# Mutating a minibinder against a putative HTH-type transcriptional regulator

The starting design was a 65-residue minibinder that laid a strand and two helices against a putative HTH-type transcriptional regulator from the Terrabacteria group. All structures were computed, and every verdict on binding came from a predicted score, not a measurement.

Target: MARTKEFDEDAVLLKAVRLFWEQGYEKTSMTDLVNHMGVHKRSLYDTFGDKHSLYIKALNRYTQLQSEKKINKENLTAVEAIRQLFDRVITRGEGEYPKGCLIVNTAVELALHDSECKDWVDQRLTDTERLIRELIEAGQQSGELDKRLNAELLSQYINNALIGLRVMIKTTDNRDKLEQIVDTTLSILKK

Starting design: GPKVNVTIPDIGLDAVVMAAINKLERKDRKEKGISPDDPESKRIDRNLKNAEKEIDDYEKQGQSQ

Here is the predicted structure of the unmutated complex.
């Protein structure tokens, strides 16, 4: 008599993360998922629910993996700290990544019509905006950045540039171009 | 210039996700008996090593002082 657990639930969820990241939500059928994950369709439904429920779980697992690796930075200027956020986007490794950013892709495809996806994206983008604002404010307190800068508005503008670069990495590997965009974006903090 | 201390939690590293995925793919191929010398197996190993290096580089940037 054998146990009936046919698969590692986390391993199957990671395969779904990759497929959704590569193909998007609407283009991915439950049959595609079954074939990619190598599990029976009934088992997928029993474990994760419908495609939407699986997608939400995949988004949360993606976020969880990233937050488990907290990176504390010391001895950075405020501008250097903000640049680290850009460097994470434009210095993707040499290996094959799914195109673009799962957060931005979800925003474009689903946010207008799916309130759970909209809320998930909003939280990710708001958290980044808040971090940038806090870094600008820290630089103002330290004397690095002009206290007359509007940290709220500049954090919004800088976050918009970051979102734009997350789209551009789908179309170009030109590292010099991407770095020049980052330099130009952050130059608004130096005056 | 003046320095700050920060934790950068919400942008995370896509490298962490890719490391997890490539570890899984390597495991699956090994269980299926596919040679580690197969070109796709080498690509997966290279992608995993690249992701792990990226993670390590980011950790060390914050700790080199």
């Amino acid at each position: 008599m054998a146990r009936t657990k046919e698969f590692d639930e986390d391993a199957v969820l990671l395969k779904a993360v990759r497929l959704f990241w590569e193909q998007g939500y609407e283009k991915t059928s439950m049959t595609d998922l079954v074939n990619h994950m190598g599990v029976h369709k009934r088992s997928l439904y029993d474990t994760f629910g419908d495609k939407h429920s699986l997608y939400i779980k995949a988004l949360n697992r993606y976020t969880q993996l990233q937050s488990e690796k907290k990176i504390n930075k010391e001895n950075l200027t405020a501008v250097e700290a903000i640049r680290q956020l850009f460097d994470r986007v434009i210095t993707r490794g040499e290996g094959e990544y799914p195109k673009g950013c799962l957060i931005v892709n979800t925003a474009v495809e689903l946010a207008l019509h799916d309130s759970e996806c909209k809320d998930w994206v909003d939280q990710r983008l708001t958290d980044t905006e808040r971090l940038i604002r806090e870094l600008i404010e820290a630089g103002q307190q330290s004397g690095e950045l002009d206290k007359r800068l509007n940290a709220e508005l500049l954090s919004q503008y800088i976050n918009n540039a970051l979102i734009g670069l997350r789209v551009m990495i789908k179309t170009t590997d030109n590292r010099d171009k991407l770095e020049q965009i980052v330099d130009t974006t952050l130059s608004i903090l130096k005056k | 210039g003046p320095k700050v201390n920060v934790t950068i939690p919400d942008i995370g590293l896509d490298a962490v996700v890719m490391a997890a995925i490539n570890k899984l793919e390597r495991k699956d191929r090994k269980e299926k008996g596919i040679s580690p010398d197969d070109p796709e197996s080498k690509r997966i190993d290279r992608n995993l090593k690249n992701a792990e290096k990226e993670i390590d580089d980011y950790e060390k940037q914050g700790q080199s002082q």

Binder V4, V6 and I8 paired backbone to backbone with target L76, K73 and I71. After a loop, the first helix gathered binder D14, V17 and M18 around target W21. The second helix added mostly polar contacts, including salt bridges to target K69 and E96. Each variant was made from the best design so far, the incumbent, and compared with it.

## Variant 1: N5→F, L24→F, E25→D

Binder N5, in the strand, lay against target E74. In the first helix, L24 touched target A11 and K15, while E25 had no lasting partner. Predicted affinity stayed about level. F5 added target N72, F24 kept the same neighbors and D25 grazed target K15, so the aromatic bulk apparently bought little.

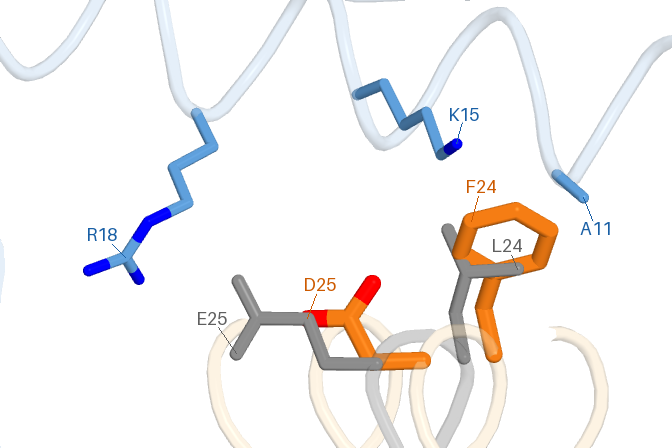
L24→F and E25→D near target A11, K15 and R18, with old side chains gray, new ones orange and target residues blue. Here and below, any dashes link polar atoms that lie close in one sampled model; a bond that most other predictions lack is treated as absent in the text.

## Variant 2: Y58→V, E59→D

In the second helix, Y58 rested on target I71 and R88 and made a backbone hydrogen bond to target K73; E59 formed a salt bridge with target K69. The calculation had no real preference. The hydrogen bond disappeared, but packing and salt bridge survived, suggesting that smaller side chains sufficed.

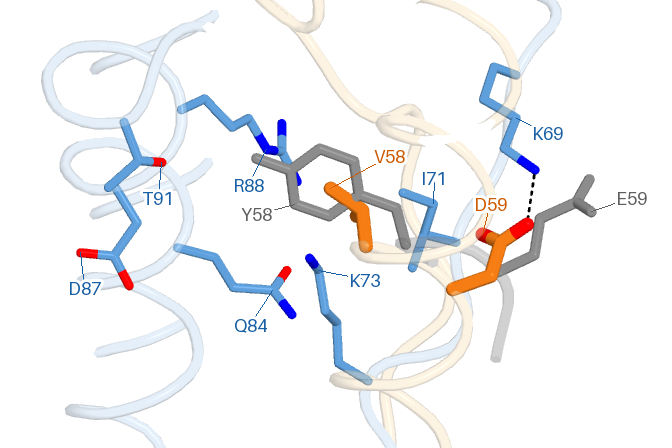
Y58→V and E59→D beside target K69, I71, K73 and R88.

## Variant 3: D28→Q, I55→W

Helical residues D28 and I55 only brushed target K15 and K69, respectively. The variant was a poorer predicted binder. Q28 hydrogen-bonded to target K15, and W55 covered target K69 and I71. These added contacts did not explain the decline.

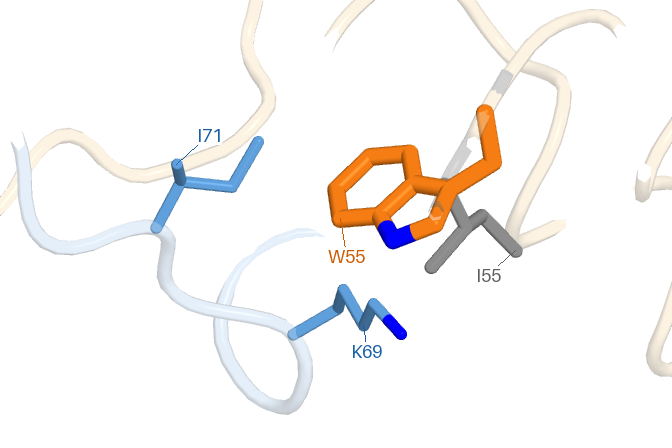
I55→W beside target K69 and I71.

## Variant 4: R43→K, N50→R

On the second helix, R43 formed a salt bridge with target E96 but sat near the like-charged target R18; N50 touched target E94. By the score, this was roughly a tie. K43 and R50 merely skimmed the target loop around E96. Relief from repulsion may have offset the lost salt bridge.

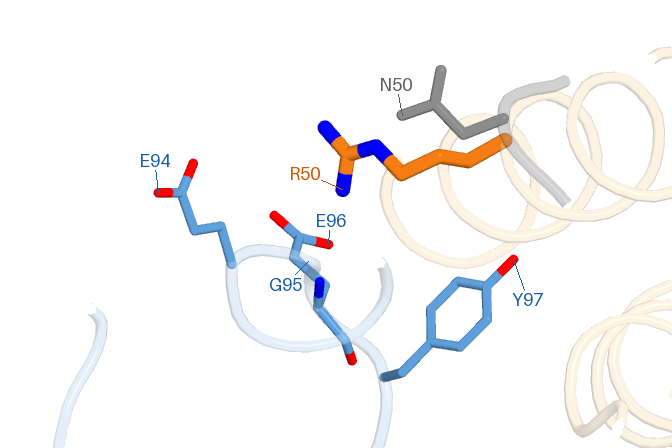
N50→R beside target E94, G95, E96 and Y97.

## Variant 5: L13→E, V16→W

Loop residue L13 leaned on target R88, and V16, in the first helix, on target K69. Predicted affinity fell. E13 left the arginine and grazed target Q66, W16 kept its partner, and binder Y58 lost its hydrogen bond to target K73. The lost contacts may have mattered, but neither mutation was tested alone.

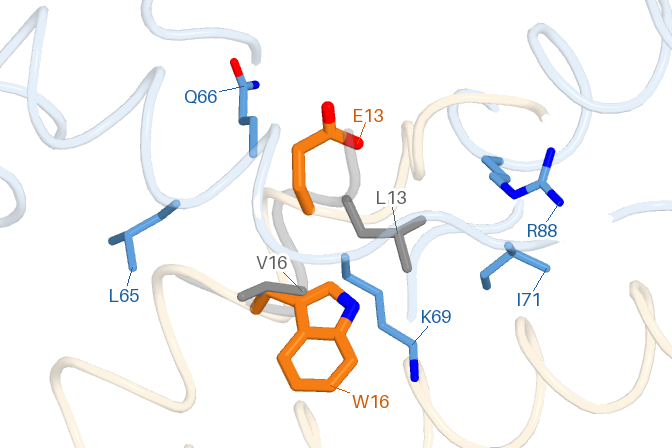
L13→E and V16→W near target Q66, K69 and R88.

## Variant 6: I21→L, E25→M

In the first helix, I21 lay against target R18, and E25 lacked a consistent contact. The calculation disfavored the pair. L21 shifted to target L14 and W21, while M25 scarcely reached target R18. Losing both packing and a negative charge near that arginine was a plausible cost.

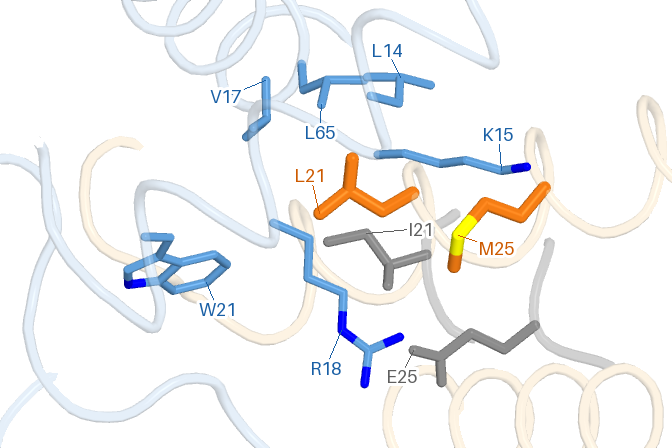
I21→L and E25→M near target L14, R18 and W21.

## Variant 7: P2→R, I11→M

Near the binder's N-terminus, P2 touched target S142 and E144; loop residue I11 nestled among target L85, R88 and T128. The result was a comparable predicted binder. R2 kept proline's partners, and M11 exchanged packing for a backbone hydrogen bond to target R88, suggesting that the packing was replaceable.

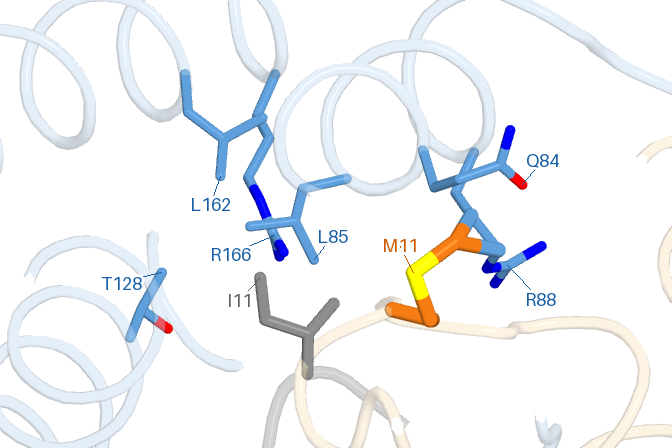
I11→M among target L85, R88 and T128.

## Variant 8: V4→I, L24→A

Strand residue V4 paired with target L76 and touched target A138; helical L24 met target A11 and K15. Predicted affinity rose, making this the incumbent. I4 kept its contacts and added target T77 and A78, while A24 retained only target A11. Binder P9, D10 and K27 gained polar links to target R88, Q66 and D8, respectively. Isoleucine probably filled its site more fully, though either mutation could have driven the gain.

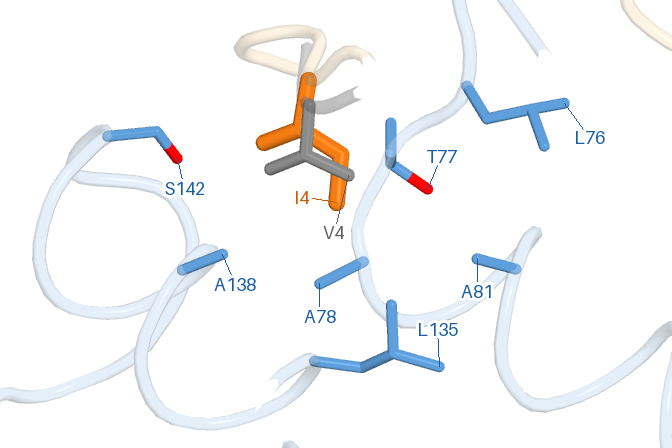
V4→I among target L76, T77, A78 and A138.

## Variant 9: I11→E, D28→E, Y58→V

Loop residue I11 now touched target D127 and made a backbone hydrogen bond to target R88. On the helices, D28 formed a salt bridge with target K15, and Y58 contacted target I71, K73, Q84 and R88. The variant was superior by the score, and all three mutations were carried forward. E11 only brushed target Q66, E28 kept the salt bridge, and V58 retained target I71 and R88. Binder I8 and V16 gained packing, but the contacts gave no clear explanation.

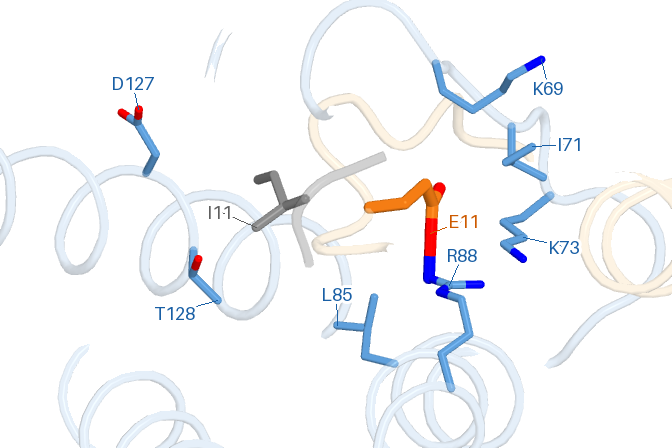
I11→E near target R88, D127 and T128.

## Variant 10: V17→L, S64→T

Binder V17, in the first helix, sat among target W21, Y62, L65 and Q66; S64, in the tail, touched target N75. Predicted affinity fell steeply. L17 traded target Q66 for the target's own V17, and T64 added a hydrogen bond to target E74. Binder D14 lost its hydrogen bonds to target Y62 and Q66, suggesting that the longer leucine disturbed a close fit.

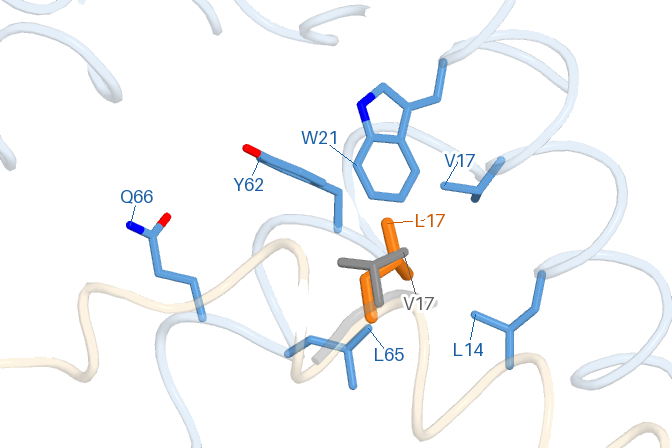
Binder V17→L among target W21, Y62, L65 and Q66.

## Variant 11: D10→Y, E11→D, V17→S

In the loop, D10 lightly touched target Q66, K69 and L131, and E11 grazed target Q66. Binder V17 occupied the site beside target W21. The calculation strongly disfavored this combination. Y10 and D11 gained backbone hydrogen bonds with target Q66, but S17, though bonded to that glutamine too, lost target Y62 and L65. A small polar residue in this largely hydrophobic site probably outweighed the loop's new contacts.

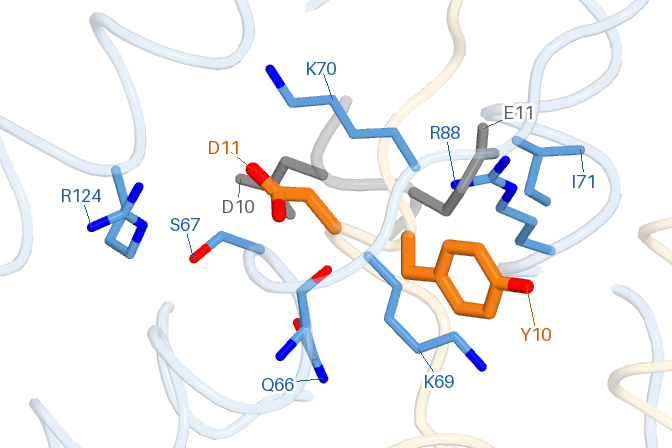
D10→Y and E11→D near target Q66, K69 and R88, with the old binder laid onto the new pose.

## Variant 12: P9→D, D10→A

At the strand's end, P9 skimmed target K69, K70 and L131; D10 was similarly loose against target Q66, K69 and L131. This was a better predicted binder and became the incumbent. D9 met target S67 and made a backbone hydrogen bond to target R88, while A10 paired with the backbone of target Q66 and K69. Removing proline's constraint may have let the chain settle closer, although the two mutations were not separated.

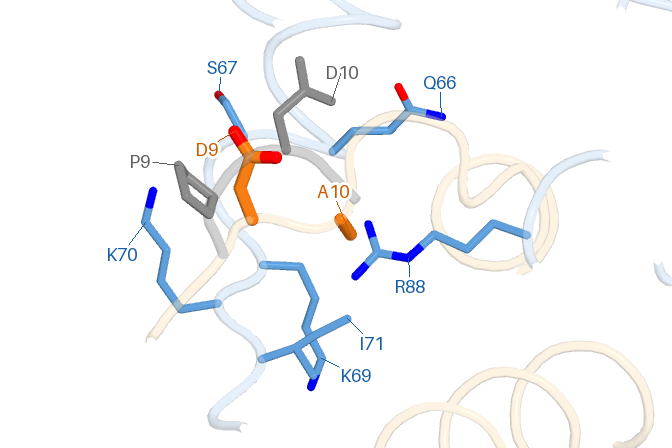
P9→D and D10→A near target Q66, S67, K69 and R88, with the old binder laid onto the new pose.

## Variant 13: D9→T, E11→Y, M18→L

Binder D9 and E11 both made backbone hydrogen bonds to target R88, and touched target S67 and T128, respectively. Helical M18 lay against target W21, Y97 and P98. Predicted affinity hardly moved. T9 hydrogen-bonded to target K70, Y11 met target S67 and D127, and L18 kept only target Y97. Gains and losses may have cancelled.

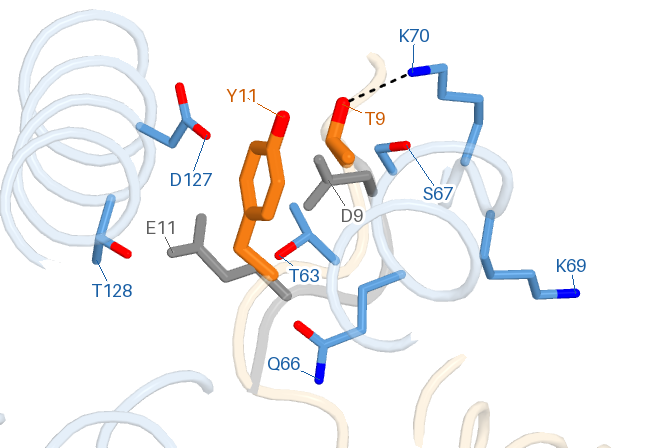
D9→T and E11→Y near target S67, K70 and D127.

## Variant 14: I8→L, Q61→D

Strand residue I8 paired with target I71 and touched target R88 and L131; Q61, in the second helix, hydrogen-bonded to target D87. Neither design was clearly superior by the score. L8 kept the pairing and target L131, while D61 put a like charge beside target D87. The preserved pairing perhaps mattered more than the lost helix contact.

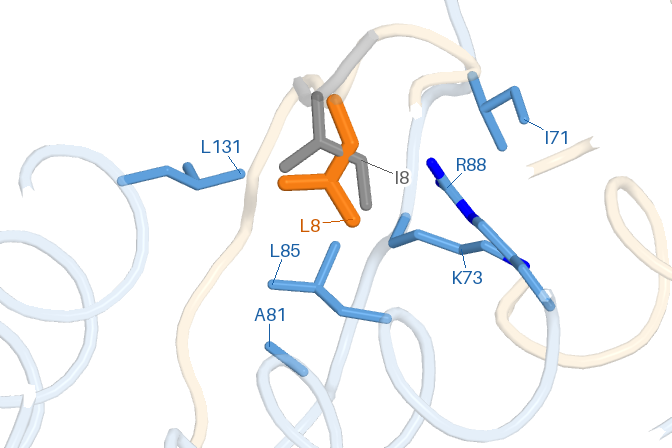
I8→L among target I71, R88 and L131.

## Variant 15: E54→P, E59→F

On the second helix, E54 hydrogen-bonded to target Y97; E59 formed a salt bridge with target K69 and touched target I71. The variant was inferior by the score. P54 made only glancing contacts, and F59 kept its neighbors without the charge pair. Lost polar interactions and proline's strain on a helix were both plausible causes.

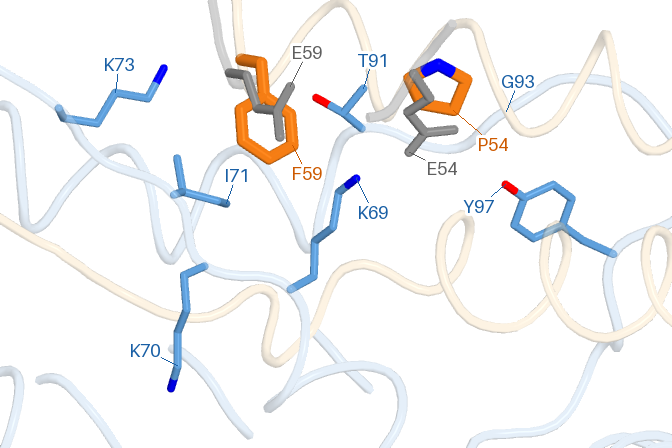
E54→P and E59→F near target K69, I71 and Y97.

## Variant 16: N5→K, E11→T, L13→E

Strand residue N5 contacted target E74 and N75. In the loop, E11 engaged target R88 and T128, and L13 met target Q66 and R88. The calculation rated the variant about even with the incumbent. K5 lost the hydrogen bond to target N75, T11 lay against target D127 and T128, and E13 formed a salt bridge with target R88. New charge pairs, including ones from binder D9 and D14, may have balanced the lost hydrogen bonds.

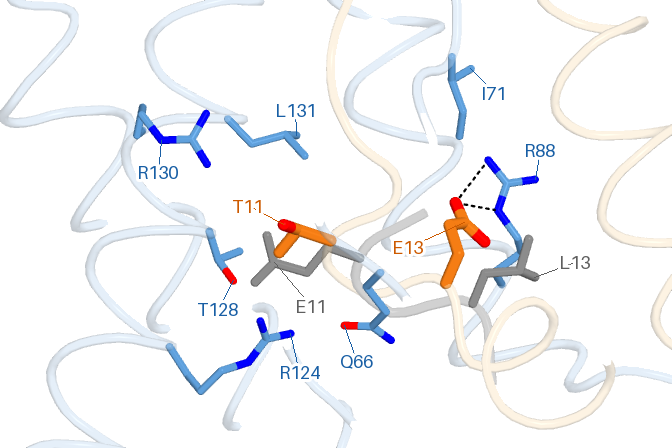
E11→T and L13→E near target Q66, R88 and T128.

## The final design and what the target wants

Variant 12 was the best overall, and a far better predicted binder than the start. It carried V4→I, P9→D, D10→A, I11→E, L24→A, D28→E and Y58→V.

Final design: GPKINVTIDAEGLDAVVMAAINKAERKERKEKGISPDDPESKRIDRNLKNAEKEIDDVEKQGQSQ

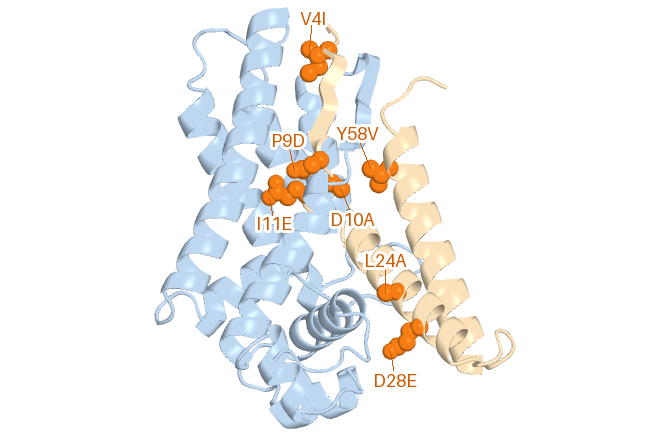
The final complex, with the target pale blue, the binder pale orange and side chains that differ from the start as orange spheres.

The predictions favored a binder strand paired along target I71 to L76, with hydrophobic side chains at binder positions 4, 6 and 8. Isoleucine at 4 accompanied one gain; aspartate at 9 and alanine at 10 accompanied another, with backbone bonding that extended to target Q66 and K69. Binder positions 5 and 11 accepted varied chemistry, and 24 and 58 did not need bulk.

On the first helix, the predictions favored compact, hydrophobic valine at binder position 17, against target W21, Y62 and L65, with binder D14 hydrogen-bonding nearby. Both large losses involved replacing that valine, with leucine or serine, though always alongside other mutations. The best design also placed glutamates at binder positions 25, 28, 54 and 59, facing target R18, K15, Y97 and K69. Combinations containing tryptophan at 16 or 55, leucine at 21 with methionine at 25, or proline at 54 with phenylalanine at 59 were disfavored, even where they added contacts.